Single mutations in a minibinder against GreA

The target is GreA, a bacterial transcription elongation factor, from an unclassified member of the Chloroflexota. The sequence used may represent one domain of the protein.

Target sequence: MTAELDELTRVKRPEVVARIKTAREHGDLKENAEYHAAREEQSFLEGRVQALEDRIRRAVVADETATGRVLIGSTVKVETGGDEVTYTIVGSAEANPAAGRLSSASPVGAALLGALPGAEVEVRTPRGPVRYRVLAVD

The binding site combines a helical, arginine-rich surface with a neighboring patch of strands, loops and short helical segments. The binder is a 66-residue, four-helix miniprotein.

Starting binder sequence: PSVRAVLDAVEKNWALGDKAGAKRVLWRFIRENGITGRLSREELEDALYYEEELAEFFRRVERAAQ

Predicted complex (target, then binder):
Amino acid sequence: MTAELDELTRVKRPEVVARIKTAREHGDLKENAEYHAAREEQSFLEGRVQALEDRIRRAVVADETATGRVLIGSTVKVETGGDEVTYTIVGSAEANPAAGRLSSASPVGAALLGALPGAEVEVRTPRGPVRYRVLAVD
Amino acid sequence: PSVRAVLDAVEKNWALGDKAGAKRVLWRFIRENGITGRLSREELEDALYYEEELAEFFRRVERAAQ
């Protein structure tokens, strides 16, 4: 299960991104067809990744040995930029960032997984790193 | 709103996993500022999957908005 997720994200995703980038560089009708095919493959890939993440979420909820750490299902209070914010880490299908429910696959959600209270995590964003400090884990 | 403020909002949405919100906010800005001819909606959709690609797209938006 995690091996397939690793393959999809570490191997297949970079391959699809490269195909999309190459198709865009040509910029004609011929390359538009290749572009659309690569986009469709990307959509399938990301859908499969989401499904596997959801399955992992169910398995993790059943594992009580991870007590105290941020898991899928955890409610986490963090400090970032001087503000306190509370998030609930969920699978992709249950995600609603506007309501504070973050996918475990999101940049912030992924960075928080496994953290303990007191930990500081750094999230890479397009314009630089952003720090989150874990204040409490439900 | 300034391009900086818009990109800050887009980045926050993206980091929280809200790619659709990030796309909506950024593309609305692009359309309202008349720079759609220099930027592709499809390229934005592709860029939203990966941090490095989105960073490059942001730089293009900043340049186009000047």
């Amino acid at each position: 299960m995690t091996a397939e997720l690793d393959e999809l994200t570490r191997v297949k995703r970079p391959e699809v991104v490269a195909r999309i980038k190459t198709a865009r560089e040509h910029g004609d009708l011929k390359e538009n067809a290749e572009y659309h095919a690569a986009r469709e493959e990307q959509s399938f890939l990301e859908g499969r990744v989401q499904a596997l993440e959801d399955r992992i979420r169910r398995a993790v909820v059943a594992d009580e040995t991870a007590t105290g750490r941020v898991l899928i299902g955890s409610t986490v209070k963090v400090e970032t930029g001087g503000d306190e914010v509370t998030y609930t880490i969920v699978g992709s299908a249950e995600a609603n960032p506007a309501a504070g429910r973050l996918s475990s696959a999101s940049p912030v959600g992924a960075a928080l997984l496994g953290a303990l209270p007191g930990a500081e995590v750094e999230v890479r964003t397009p314009r630089g790193p952003v720090r989150y400090r874990v204040l409490a884990v439900d | 709103p300034s391009v900086r403020a818009v990109l800050d909002a887009v980045e926050k949405n993206w980091a929280l996993g809200d790619k659709a919100g990030a796309k909506r906010v950024l593309w609305r800005f692009i359309r309202e500022n008349g720079i759609t001819g220099r930027l592709s909606r499809e390229e934005l959709e592709d860029a939203l999957y990966y941090e490095e690609e989105l960073a490059e797209f942001f730089r293009r938006v900043e340049r186009a908005a000047q």

Binder helix 3 and the loop after it face the target's helical surface, which includes Arg13, Arg24 and Arg39. Binder helices 1 and 4 meet the target loop formed by Thr125, Pro126 and Arg127. All structures and binding effects described here are inferred by computation, and none is observed experimentally. Each round makes one mutation in the binder and compares it with the reference, the best design up to that point.

Round 1 mutates phenylalanine 58 to aspartate in helix 4, and predicted binding is greatly reduced. Binder Phe58 packs against target Pro126 and Arg127, whereas the aspartate variant has no reliably modelled position on the target. An acid might seem a natural partner for arginine, but the broad nonpolar ring probably matters more here than charge. The starting design remains the reference.

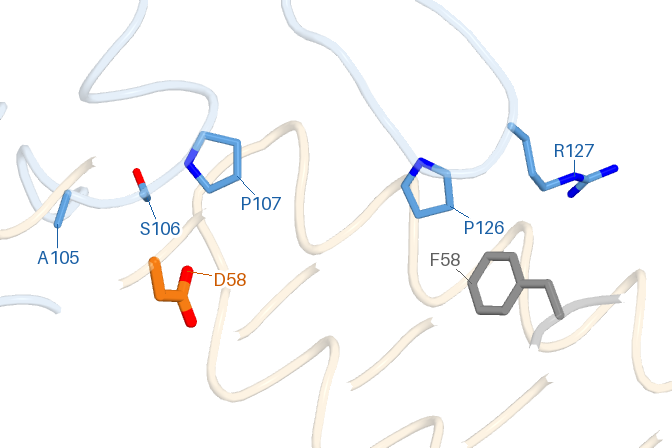
Phenylalanine 58 to aspartate, overlaid on the earlier pose near target Pro126 and Arg127, with the old side chain gray, the new one orange and target residues blue. Here and below, any dashes link polar atoms that lie close in one sampled model; some don't hold up in repeat predictions, and the text doesn't count them.

Round 2 changes tyrosine 49 to proline, in the loop between helices 3 and 4. The predicted effect is positive. Binder Tyr49 lies against target Gln42 and Glu46, while proline only grazes Gln42. Elsewhere, binder Trp14 gains contact with target Thr125. Since the local contact shrinks, the benefit may come from proline restricting the loop to a shape that suits the site. This variant becomes the reference, and Pro49 is carried forward.

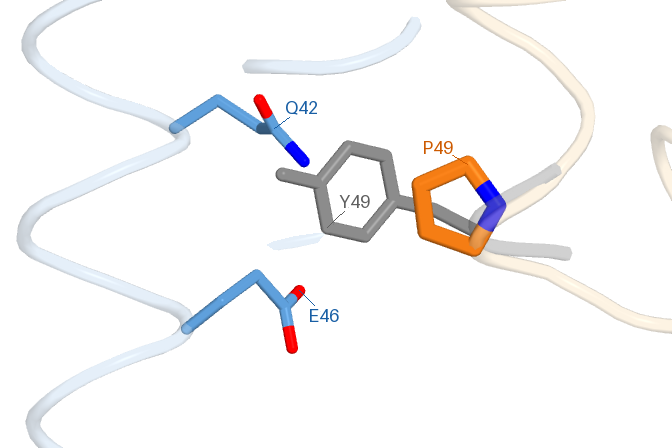
Tyrosine 49 to proline, with target Gln42 and Glu46.

In round 3, lysine 12 to proline in helix 1 has a strongly negative predicted effect. Binder Lys12 makes no persistent contact with the target, yet the variant cannot be placed with confidence. Proline lacks the backbone amide hydrogen that a helix uses for hydrogen bonding. It probably distorts the stretch that presents binder Glu11, Trp14, Ala15 and Leu16 to the target, and the mutation is dropped.

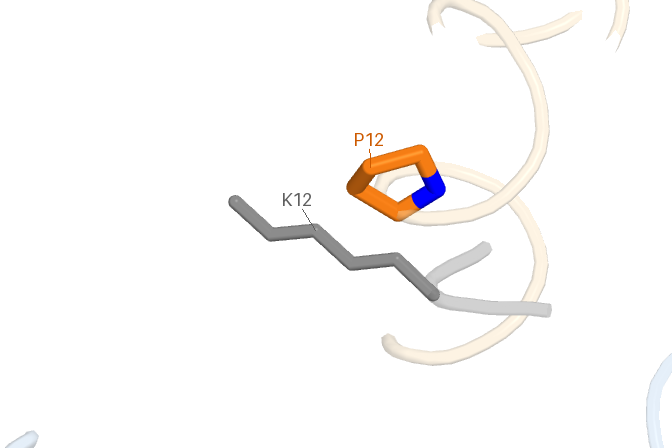
Lysine 12 to proline, with no target residue near enough to draw.

Round 4 mutates alanine 20 to proline in helix 2, leaving predicted binding essentially unchanged. Neither residue maintains contact with the target. The position lies near the start of its helix, where proline is generally easier to accommodate, which may explain the contrast with round 3. The reference keeps its alanine.

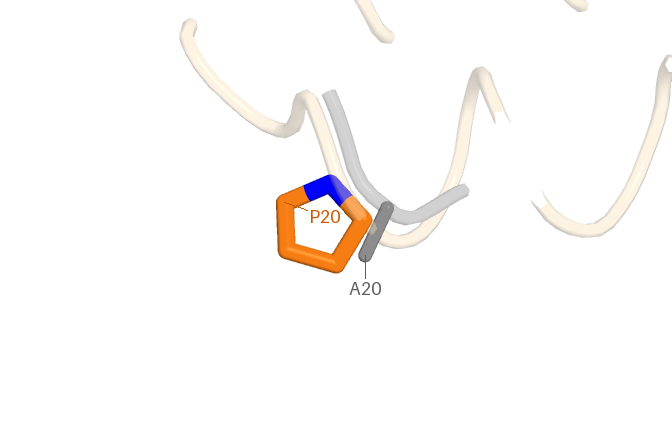
Alanine 20 to proline, with no target residue within drawing range.

With glutamate 51 to threonine in helix 4, round 5 gives reduced predicted binding. In the reference, binder Glu51 forms a salt bridge with target Arg124 and rests against Thr125 and Pro126. Threonine preserves the packing but, being short and neutral, cannot form the salt bridge. That lost charge pair is the likely cost, and Glu51 is retained.

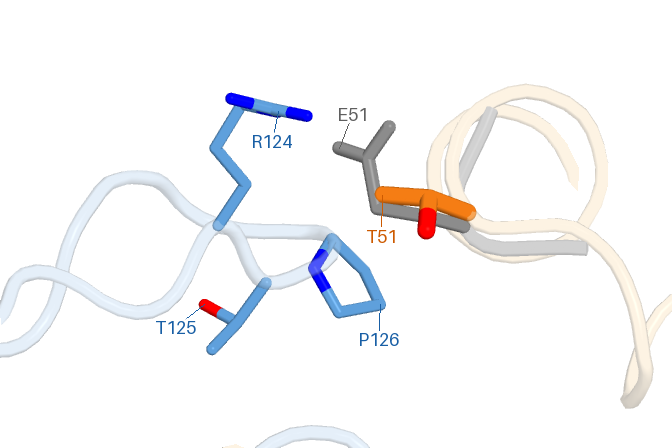
Glutamate 51 to threonine, with target Arg124, Thr125 and Pro126.

Round 6 changes leucine 54 to isoleucine, also in helix 4, and the predicted effect is strongly negative. Both side chains pack against target Pro126, so the contacts do not explain the difference. Isoleucine branches closer to the backbone and may fit this helical position less well despite its equal size. Leu54 stays.

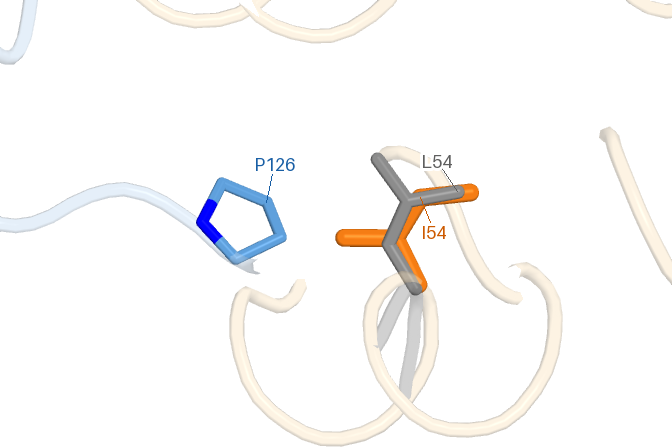
Leucine 54 to isoleucine beside target Pro126, with the earlier binder overlaid on the new pose.

Glycine 17 to isoleucine, in the loop after helix 1, is the mutation in round 7. Predicted binding is sharply reduced. Binder Gly17 brushes target Pro97, Ser106 and Pro107, and with isoleucine no dependable arrangement of the complex emerges. A bulky side chain may crowd the target, or the turn may need backbone angles that only glycine adopts readily. The reference is kept.

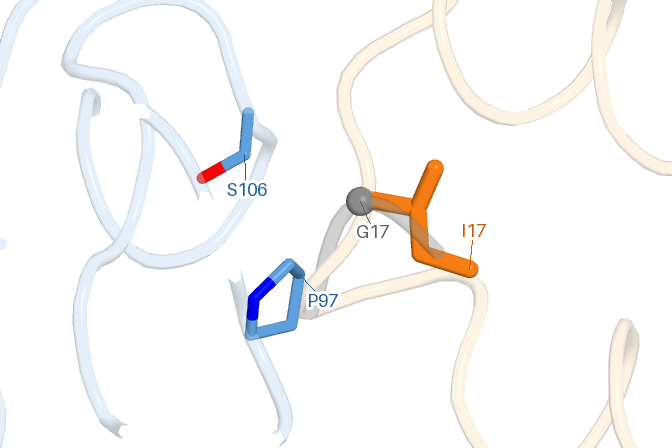
Glycine 17 to isoleucine, with target Pro97 and Ser106.

Round 8 mutates glutamate 62 to leucine in helix 4, with a large negative predicted effect. Binder Glu62 makes only marginal contact with target Arg127, but the leucine variant's placement becomes uncertain. So light a contact does not account for the size of the loss, although a negative charge near the arginine may help even without close pairing. Glu62 is retained.

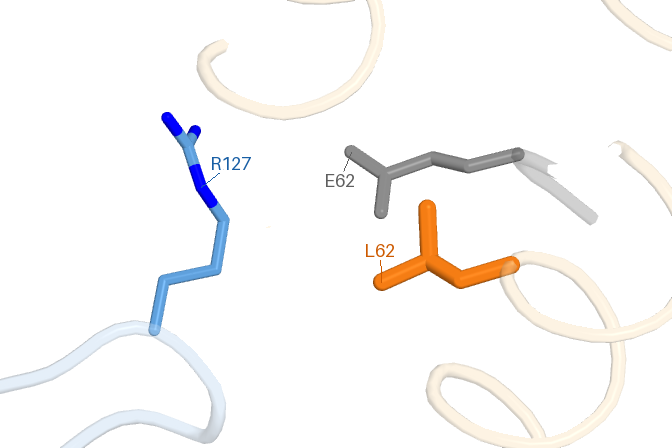
Glutamate 62 to leucine, with target Arg127.

In round 9, alanine 15 to valine in helix 1 leaves predicted binding about the same. The hydrogen bond between this residue's backbone and that of target Val108 persists, and valine adds packing against target Val108 and Thr125. Binder Glu52 also gains a salt bridge with target Arg124, while binder Trp14 loses its contact with target Thr125. These changes may offset one another, and the mutation is not adopted.

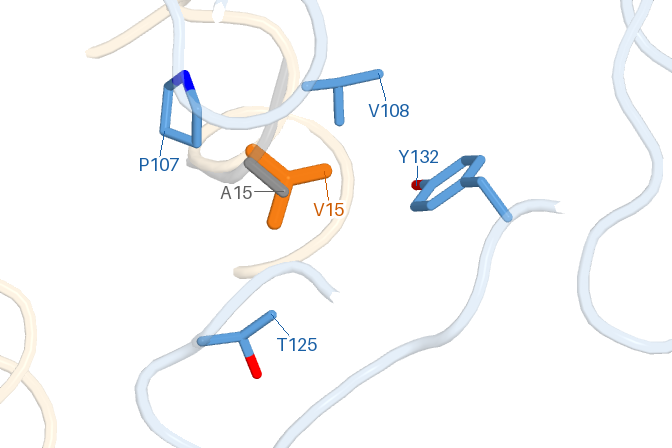
Alanine 15 to valine, with target Pro107, Val108, Thr125 and Tyr132.

Round 10 changes tyrosine 50 to glutamine, in the loop before helix 4, and predicted binding is greatly reduced. In the reference, binder Tyr50 packs against target Arg13, Val17 and Glu46 and hydrogen-bonds to Gln42 and Glu46. The glutamine variant yields no trustworthy pose. Glutamine can form hydrogen bonds, but it lacks the rigid ring that presumably fills this space and positions the polar group. Tyr50 stays.

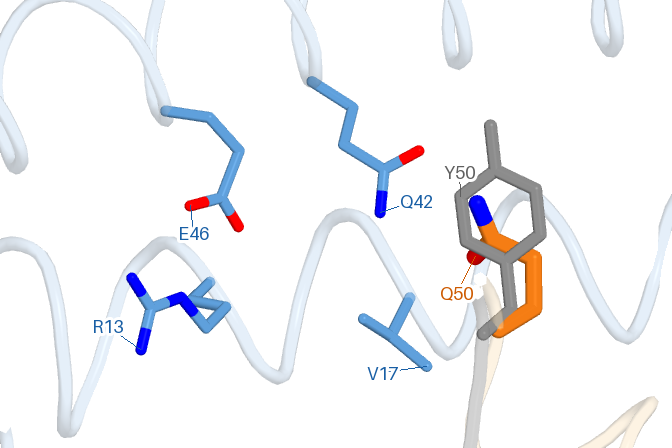
Tyrosine 50 to glutamine, with target Arg13, Val17, Gln42 and Glu46.

For leucine 7 to tyrosine in helix 1, the mutation in round 11, the predicted effect is strongly negative. Tyrosine lies against target Arg127 just as binder Leu7 does, leaving no lost contact to explain the result. The larger ring may disturb how the arginine sits between binder helices 1 and 4. The reference keeps leucine.

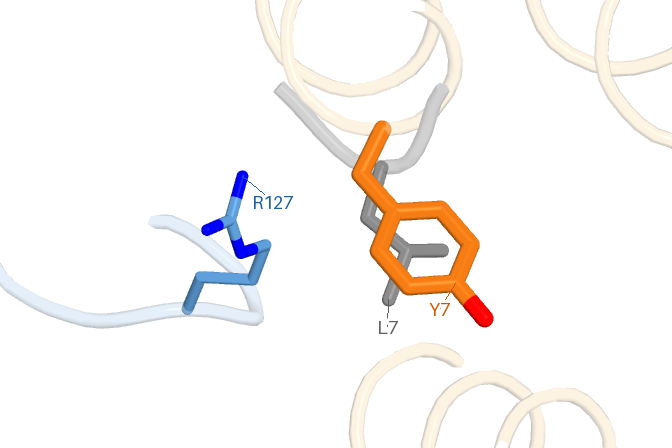
Leucine 7 to tyrosine, with target Arg127.

Round 12 mutates alanine 55 to threonine in helix 4, and predicted binding is reduced. Threonine keeps the alanine's packing against target Pro126 and adds a hydrogen bond to that residue's backbone. Binder Glu62 also gains a salt bridge with target Arg127. The contacts thus give no reason for the loss, which may reflect threonine's extra bulk or its weaker preference for helices. Ala55 is retained.

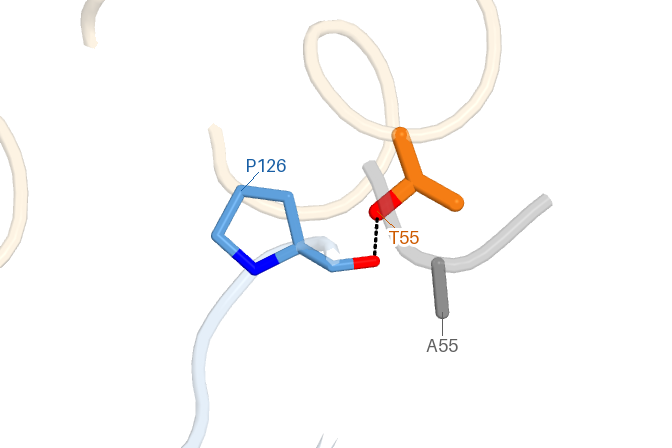
Alanine 55 to threonine, with target Pro126.

Round 13 changes tyrosine 50 to threonine, and the predicted effect is strongly negative. The packing and hydrogen bonds of binder Tyr50 give way to a complex that cannot be modelled reliably. Threonine has a hydroxyl group, but is probably too short to reach target Gln42 and Glu46 while covering Arg13 and Val17. The mutation is discarded.

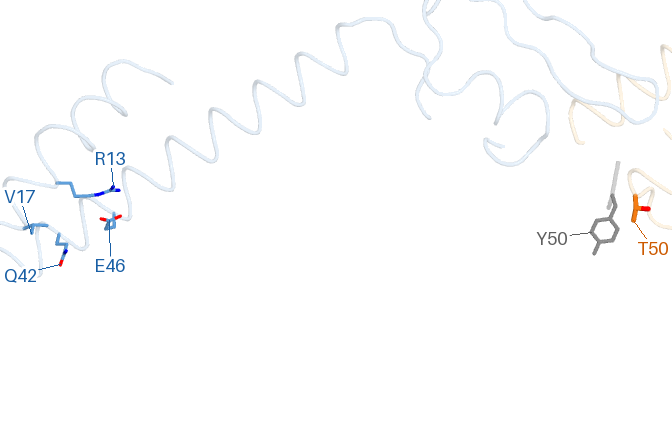
Tyrosine 50 to threonine, with target Arg13, Val17, Gln42 and Glu46.

In round 14, aspartate 18 to arginine in the loop after helix 1 has a negative predicted effect. Both residues contact target Pro97, so the cause is not evident from the contacts. Reversing the charge may be unfavorable near an arginine-rich site, or aspartate may better stabilize the start of binder helix 2. Asp18 stays.

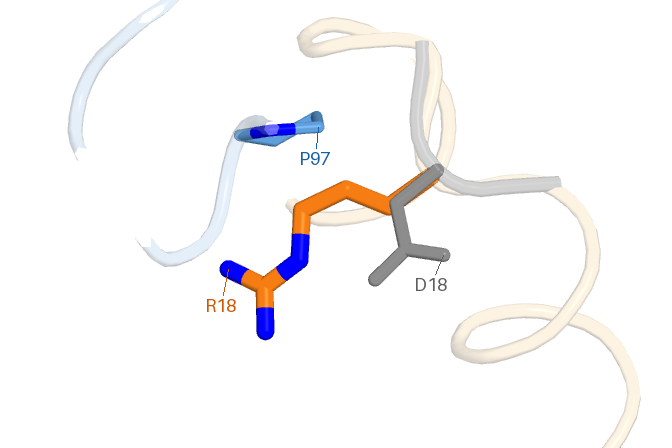
Aspartate 18 to arginine, with target Pro97.

Round 15 mutates tyrosine 50 to tryptophan, and predicted binding is sharply reduced. As with glutamine and threonine, the variant has no convincing placement. Tryptophan is aromatic, but it is larger and lacks the hydroxyl available for bonding to target Gln42 and Glu46. Together, these variants suggest that the position needs tyrosine's particular combination of shape, reach and polar tip. The reference is unaltered.

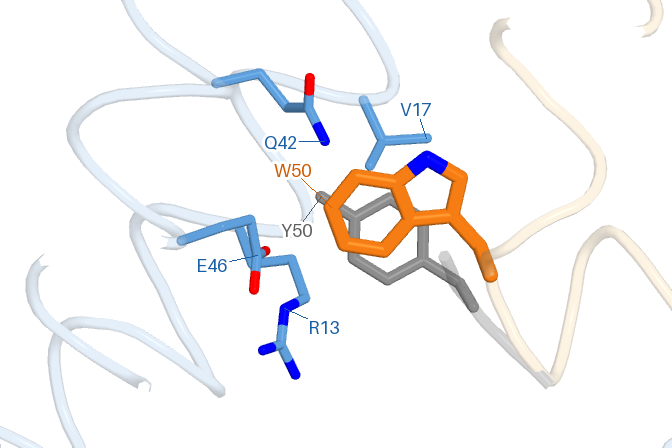
Tyrosine 50 to tryptophan, overlaid on the earlier pose with target Arg13, Val17, Gln42 and Glu46.

Round 16 changes glutamate 11 to threonine in helix 1, and predicted binding is greatly improved. Binder Glu11 packs against target Thr125 and Arg127, hydrogen-bonding to Thr125 and to the backbone of Arg127. Threonine keeps the packing and gives up the hydrogen bonds, while binder Glu62 gains a salt bridge with target Arg127. That bridge also appears in round 12, so it is unlikely to be the whole explanation. A compact, neutral side chain may let the target loop settle more comfortably and avoid the cost of partly burying a charge. This variant becomes the reference.

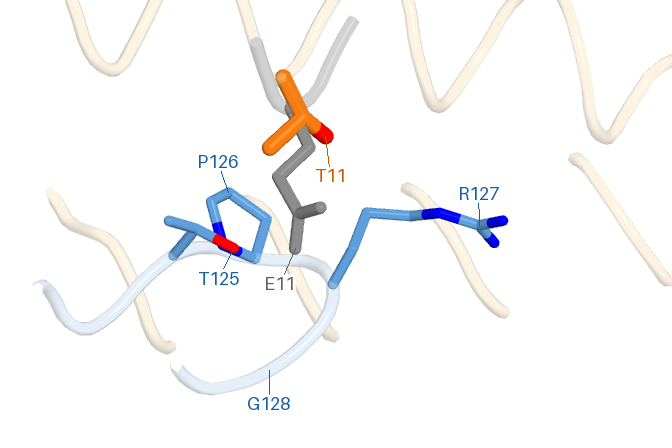
Glutamate 11 to threonine, with target Thr125, Pro126, Arg127 and Gly128.

The best design overall carries tyrosine 49 to proline and glutamate 11 to threonine. Its predicted binding is greatly improved over the starting design, and its interface is modelled with confidence.

Final binder sequence: PSVRAVLDAVTKNWALGDKAGAKRVLWRFIRENGITGRLSREELEDALPYEEELAEFFRRVERAAQ

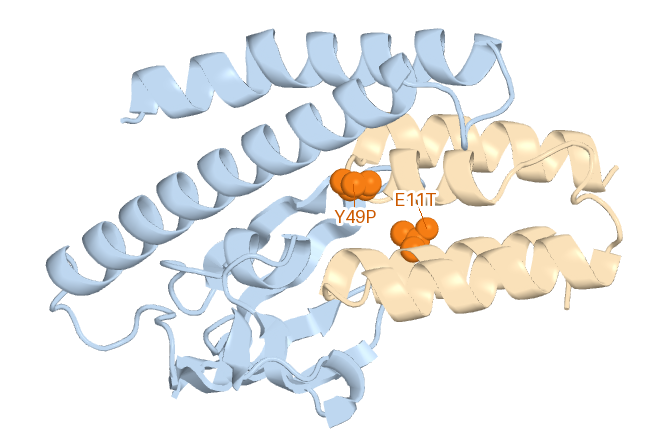
The final complex, with the target pale blue, the binder pale orange and the side chains that differ from the start shown as orange spheres.

The predictions favor a binder that fits closely around the target loop from Thr125 to Arg127. Binder Leu54, Phe58 and the small Ala55 supply nonpolar packing against target Pro126, while binder Leu7 and the compact, neutral Thr11 lie against target Arg127. Acidic side chains are favored at binder positions 51 and 62, where they pair with target Arg124 and Arg127. On the helical surface, the preference is for tyrosine at binder position 50, preceded by proline. Nearer target Pro97, it is for binder Gly17 and Asp18.

Other modelled contacts are not tested by mutation. Binder Trp14 and Leu16 cover a nonpolar patch that includes target Leu102, Pro107 and Val108. Binder Asp8 pairs with target Arg127, binder Glu43 and Asp46 with target Arg24, Asp46 also with target Arg39, and binder Glu53 and Glu56 with target Lys21.

The predictions disfavor proline at binder position 12 within helix 1, added bulk at 7, 17 and 55, isoleucine at 54, and an acid in place of the ring at 58. They also disfavor removing the negative charge at 18, 51 or 62, and every tested replacement for Tyr50. At this site, side-chain fit appears to be a better guide to predicted binding than the addition of hydrogen bonds.